Reading a nanobody interface on a ComEA family DNA-binding protein

The binder covers a patch of helices and loops on a cyanobacterial ComEA family DNA-binding protein, where arginines and aspartates lie beside a tyrosine and several aliphatic side chains. All structures and binding outcomes here are computed, not measured.

Target sequence: MGQWRSRLDPVRARLLRDPYGRLQSLAEVPIAAELGIRIDVNRARVDDWLRLPGLSIHQARMLENLTRSGLQFYGLEDLAAALGLTAQALQPLAPLLQFCYYDPESGFSTRRIALNQATVGQLMTLPGMQQPWAEAIAAERRRRRFVSLADFQARLSVPPEWMACWMHYLWM

Starting nanobody sequence: QVQLVESGGGLVQAEGSLRLSCLVSGDYDSEPSTGWYRQAPGKQREFVARIRYDGDTGYADSVRGRFTISKDNSKKTLYLQMGSLQPEDTAVYYCRLLGDGDYWGQGTQVTVSS

A model of the two together, with the target as the first chain:
Amino acid sequence: MGQWRSRLDPVRARLLRDPYGRLQSLAEVPIAAELGIRIDVNRARVDDWLRLPGLSIHQARMLENLTRSGLQFYGLEDLAAALGLTAQALQPLAPLLQFCYYDPESGFSTRRIALNQATVGQLMTLPGMQQPWAEAIAAERRRRRFVSLADFQARLSVPPEWMACWMHYLWM
Amino acid sequence: QVQLVESGGGLVQAEGSLRLSCLVSGDYDSEPSTGWYRQAPGKQREFVARIRYDGDTGYADSVRGRFTISKDNSKKTLYLQMGSLQPEDTAVYYCRLLGDGDYWGQGTQVTVSS
């Protein structure tokens, strides 16, 4: 299993050697997403944005300034409007983008976790999450992607009280 | 334009230390992040360390605990303190600034002899 990844995926090797470098093309987005590369849109710094192919430093600075001033992006349409682009133009980047809400009245950040794409580390940010449970989620979705929150609950036997809490932080 | 000039490389024995310097000229506003990369003979360039404008650091696993990145904003100088050097650290070390473009220095040779 790991043998074919070493020999057949030089993009993967390059991304591991340079975890902060810009992606060279949109074709690299799925590989970057598999490696767990994500941009937290509402907290991203200029150098996080500059990882995306085709974004200028002026666009990156503008996006950071907007979120520092209190604006929050809720989806591709919001981000596209800020960039003067269509949402369709941003679709190829969507696997790398996370749209987490941050409560301005709280000192705690609230992130929406993409259930089918999140790393174990990202899953660990869910309230009360434990390492073995996060690893079980990652293993189970590798077998078959979750099709709904109900599917997730059933396949992992998530207790209802945990599901009621976590559903506010999960994104499909 | 941004210019990056590395210095401080040289020949050192295993277990020795070196400090690399990188002078950054041109862009004096906020720099998003700066870092060090290296290229060993016959290998591709790889990440070593980075530091953001607010001091946040990141290191490659191969150098964590042995190397320390730092900067002096008043001198516009980036540093890499390299300790416990081994022959496998032999490489050309490059300074990188990620700004309006992707800027690299000319490189400085570090050679670690056994």

Numbering runs sequentially along each chain, without an antibody scheme. At the start, the nanobody's framework meets target R17, D18, P19 and Y20. CDR1 lies against target V46 and D47, CDR2 reaches Y20, R45, D47, D48 and R68, and CDR3 touches D47, L50 and I57. Each step makes substitutions in the template, the best binder so far.

Would P32K in CDR1 hurt the binder's grip? No, it is predicted to improve it. The proline rests on target V46, whereas the lysine lies against target L50. The pose shifts, and binder D29 gains contact with target I57 and a salt bridge to R61, which may outweigh the lost hydrogen bond from binder Q44 to target R17. K32 enters the template.

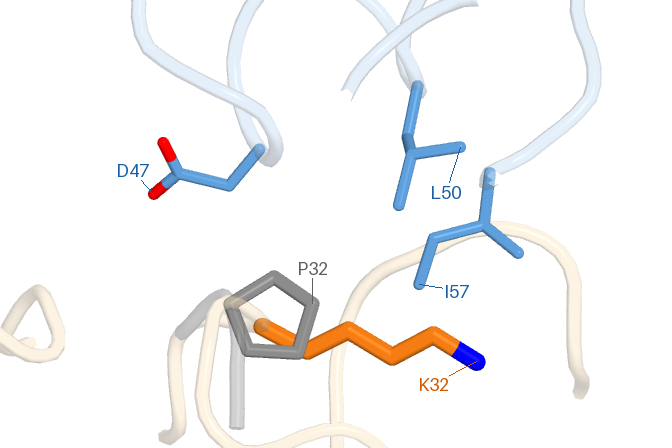
P32K near target D47, L50 and I57, with the old binder laid onto the new pose (old side chain gray, new orange, target blue). Here and below, any dashes link polar atoms that lie close in one sampled model; some don't hold up in repeat predictions, and the text doesn't count them.

Is K32L expected to enhance or reduce affinity? It is expected to reduce it. Leucine trades the lysine's contact with target L50 for I57, the pose moves, and binder D100 leaves target R22. Greater hydrophobicity alone seems insufficient here, and K32 stays.

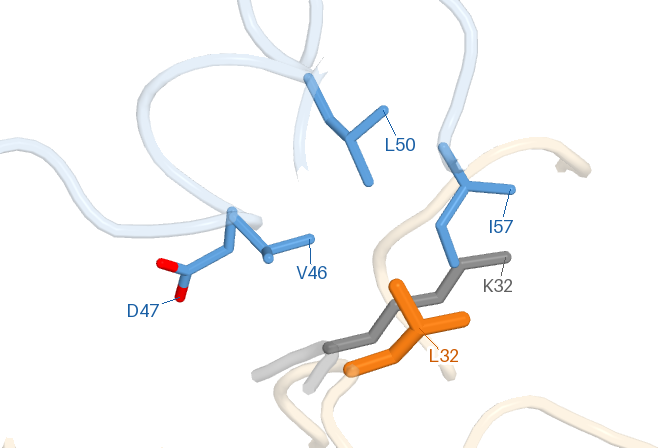
K32L beside target V46, D47, L50 and I57.

Do G58Y in CDR2 and L98F in CDR3 together damage binding? They don't; predicted binding improves. Position 58 only grazes target Y20 before and after, while F98 covers both Y20 and D47, where the leucine meets only Y20. In the shifted pose, binder R50 pairs with target D47 and binder E31 with target R68, though binder D29 loses its contacts. This step cannot divide the credit, and both substitutions are kept.

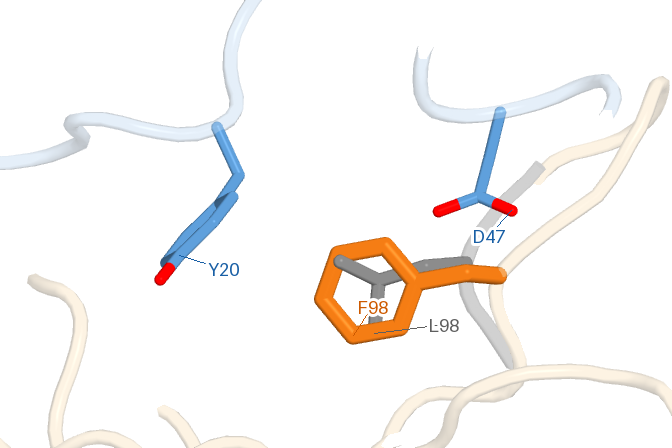
L98F with target Y20 and D47, the old binder laid onto the new pose.

Is R50I in CDR2 tolerated without loss of affinity? No, predicted affinity falls sharply. Isoleucine still lies against target Y20 but cannot make the arginine's salt bridges to target D47 and D48. Those probably matter more than the arginine's unfavorable closeness to target R51. R50 is retained.

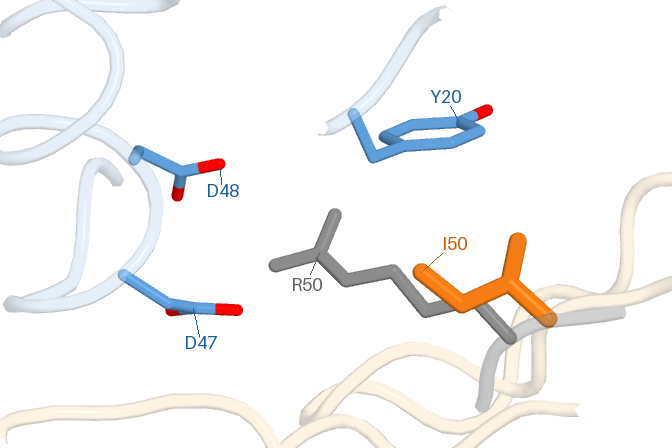
R50I near target Y20, D47 and D48.

Would D54N in CDR2 weaken the interaction? No, modelled binding holds about steady. The aspartate's salt bridge to target R43 dwindles to a faint touch, while binder S33 gains a hydrogen bond to target D47. The bridge appears dispensable, but with no gain the template is unchanged.

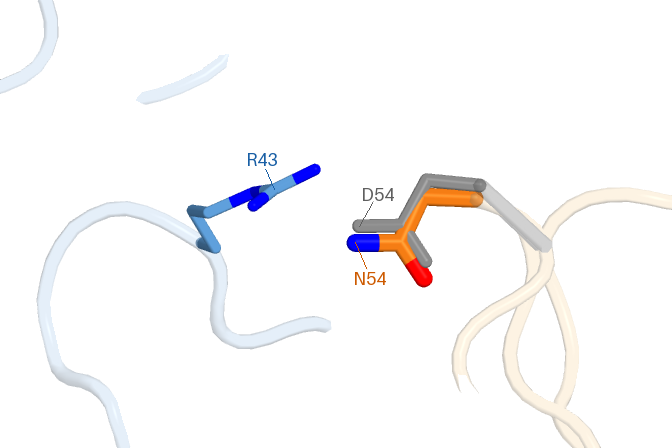
D54N next to target R43.

Should R50F with Y58W raise or lower affinity? The prediction is far lower, with no reliable pose. Phenylalanine removes the charge that pairs with target D47 and D48, and tryptophan adds bulk near target Y20. The lost charge is a plausible cause, given R50I, but the effects cannot be separated. Neither is kept.

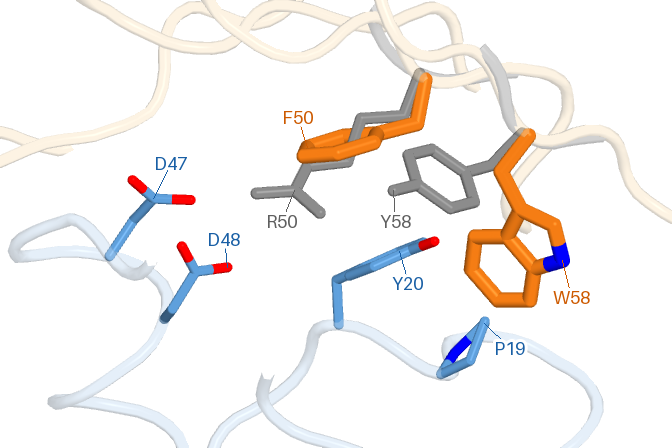
R50F and Y58W laid onto the earlier pose, with target P19, Y20, D47 and D48.

Does Y53P in CDR2 damage binding? It doesn't; computed binding is roughly stable. Proline gives up the tyrosine's hydrogen bonds to target R45 and the R43 backbone but still rests on R45. That contact may suffice, perhaps helped by a new backbone hydrogen bond from binder G99 to target R22. The template keeps Y53.

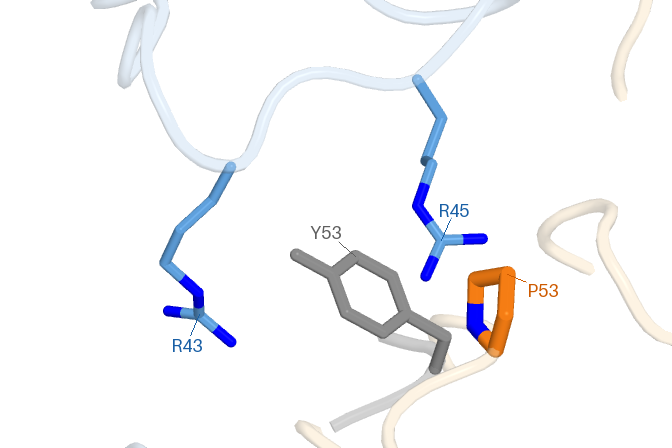
Y53P beside target R43 and R45.

Is Y58L tolerated? No, a large loss of affinity is predicted, and the complex cannot be modelled with confidence. The tyrosine only brushes target Y20, so its direct contacts do not explain the loss. Y58 stays.

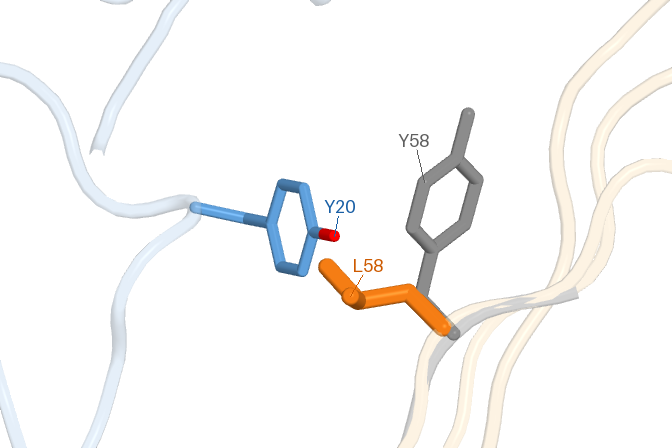
Y58L laid onto the earlier pose, near target Y20.

Would R96K in CDR3 loosen the binder's hold? No, it is expected to stay about the same. R96 forms a salt bridge with target D18 in the starting design but by now hardly reaches it, and lysine makes no lasting contact. There seems little to lose, and the template stands.

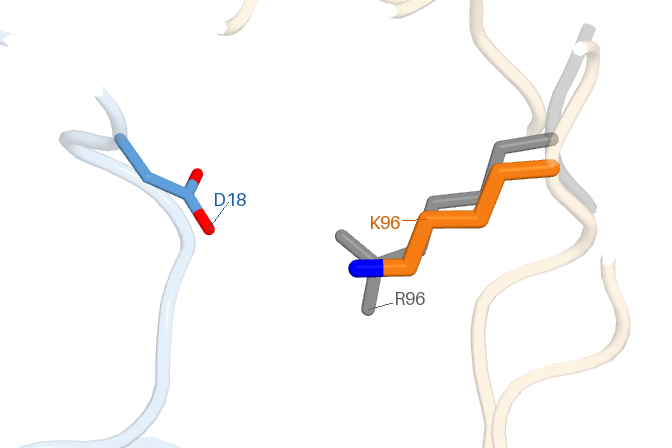
R96K near target D18.

Is G99S in CDR3 likely to enhance or reduce affinity? It is predicted to enhance it. Glycine skims target D47 and L50, and serine only D47, while binder E31 loses its bridge to target R68 and binder D100 loosens from target I57. These contacts do not explain the gain, though serine may restrain the loop. S99 joins the template.

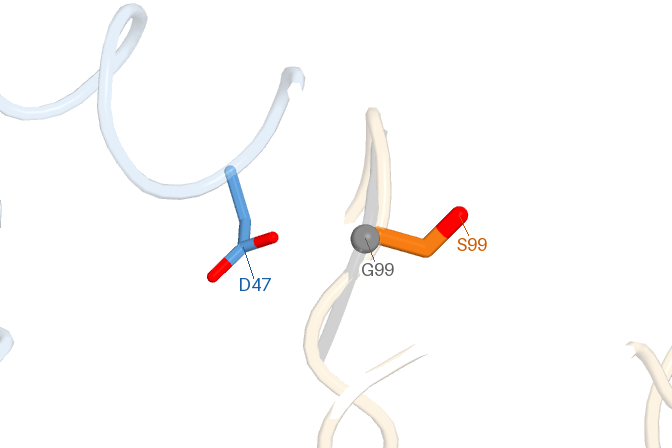
G99S beside target D47.

Does D100M in CDR3 harm binding? It does; predicted binding suffers badly. The aspartate lightly touches target R22, V46, L50 and I57, whereas methionine settles against I57 and R61. Closer packing does not pay off, perhaps because a negative charge suits this arginine-rich neighborhood. D100 remains.

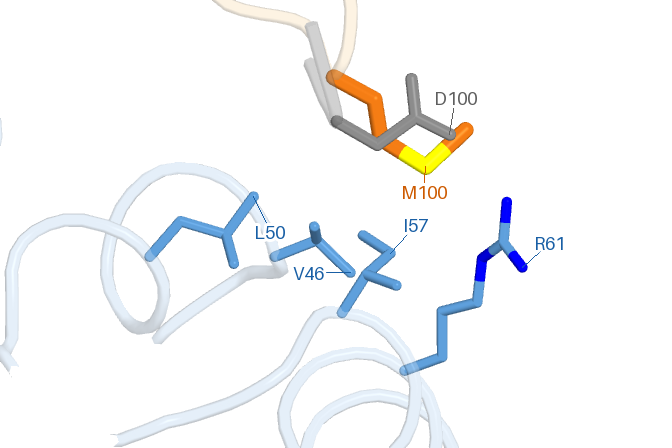
D100M among target V46, L50, I57 and R61.

Can the binder take Y58M without losing affinity? No, modelled affinity drops steeply, even though methionine contacts target Y20 more fully than tyrosine does. Together with Y58L, this suggests that the tyrosine contributes something beyond direct contact, possibly by supporting nearby binder residues. It is retained.

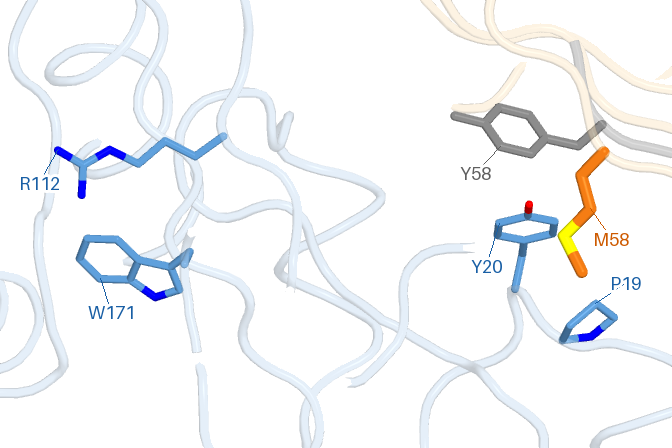
Y58M with target P19, Y20, R112 and W171.

Would F98L with D102W, both in CDR3, hurt the grip? Yes, it is predicted to weaken greatly, and no dependable pose emerges. The pair removes the ring lying on target Y20 and D47 and puts a bulky residue at a position with no stable target contact. Either could be responsible, and neither is kept.

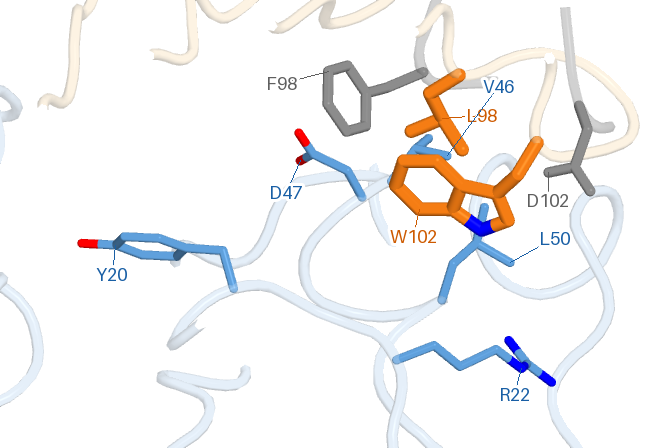
F98L and D102W near target Y20, R22, V46, D47 and L50.

Is G101D in CDR3 expected to strengthen or weaken binding? It is expected to do neither. Glycine just reaches target R22, and aspartate forms no persistent contact despite the nearby positive charge. Binder D100 gains a backbone hydrogen bond to that arginine, with no net benefit. G101 stays.

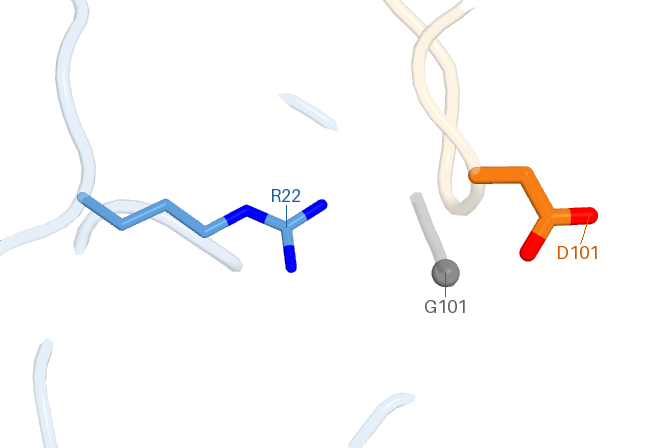
G101D near target R22.

Does F98L alone damage binding? It does; predicted binding is far worse, with no trustworthy pose. This isolates the phenylalanine, whose broad ring on target Y20 and D47 seems essential to the present template, even though earlier designs dock with leucine. F98 is retained.

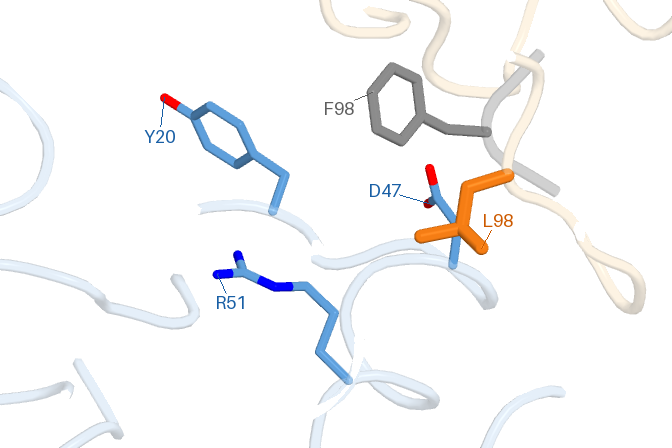
F98L with target Y20, D47 and R51.

Are G55D in CDR2 and D102W tolerated together? No, computed affinity falls heavily and the pose becomes uncertain. Neither original residue holds a steady contact with the target, so lost contacts offer no explanation. Loop shape may be disturbed, but neither substitution is tested alone. Both are dropped.

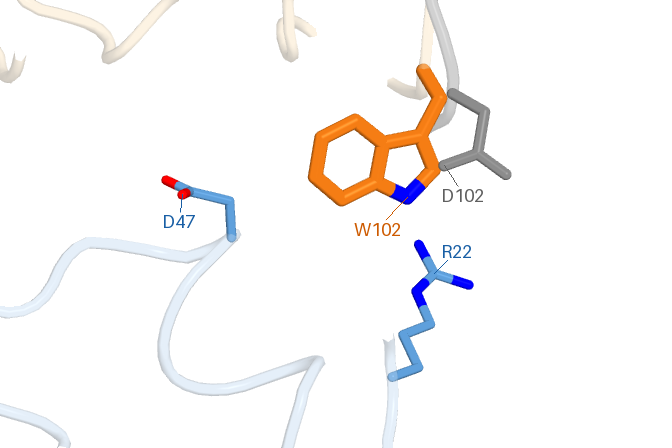
D102W laid onto the earlier pose, with target R22 and D47.

Would R52Y in CDR2 weaken the hold on the target? Yes, severely in the prediction, which finds no convincing pose. The arginine forms a salt bridge with target D48 and a hydrogen bond to the target R43 backbone. An uncharged ring probably cannot replace that combination, and R52 stays.

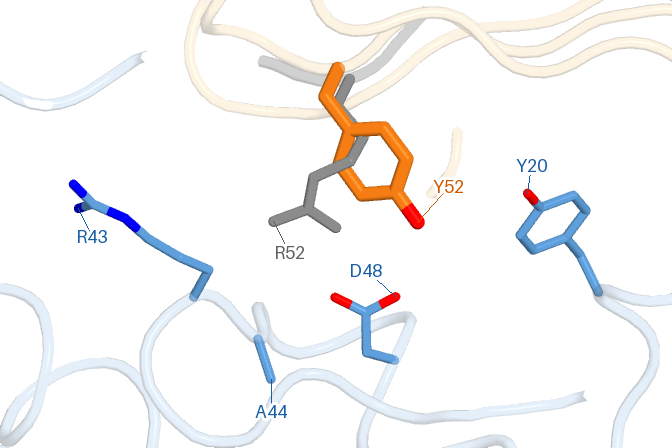
R52Y laid onto the earlier pose, near target Y20, R43, A44 and D48.

The best design overall carries P32K, G58Y, L98F and G99S. Its predicted binding is far better than at the start, and its interface is modelled with confidence.

Final sequence: QVQLVESGGGLVQAEGSLRLSCLVSGDYDSEKSTGWYRQAPGKQREFVARIRYDGDTYYADSVRGRFTISKDNSKKTLYLQMGSLQPEDTAVYYCRLFSDGDYWGQGTQVTVSS

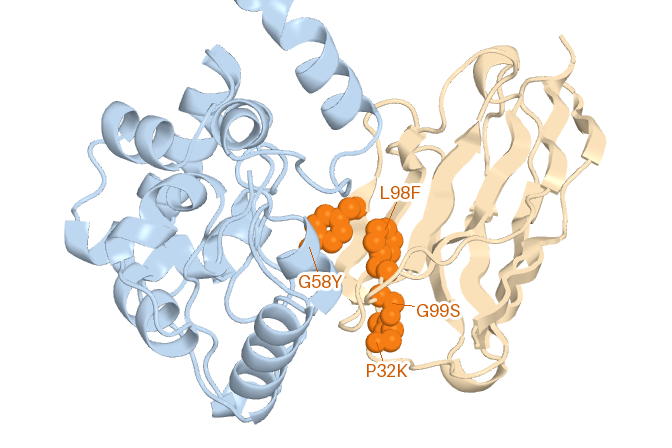
The whole final complex, with the target pale blue, the binder pale orange and side chains that differ from the start as orange spheres.

Against this target, the predictions favor arginines at binder positions 50 and 52, facing the acidic target pair D47 and D48, and phenylalanine at binder 98, spanning target Y20 and D47. Binder framework residues Y37, Q44, E46 and F47 hold the target stretch from R17 to Y20, and binder E31 pairs with target R45, though none of these is varied. The predictions also prefer binder K32, Y58, S99 and D100, for reasons the contacts only partly reveal.

Binder positions 53, 54, 96 and 101 each accept the one alternative tried. The changes to avoid are removing the charge at binder 50, 52 or 100, shrinking the ring at 98, and placing leucine at 32 or an aliphatic side chain at 58. In these models, extra hydrophobic contact alone is no guarantee of better binding.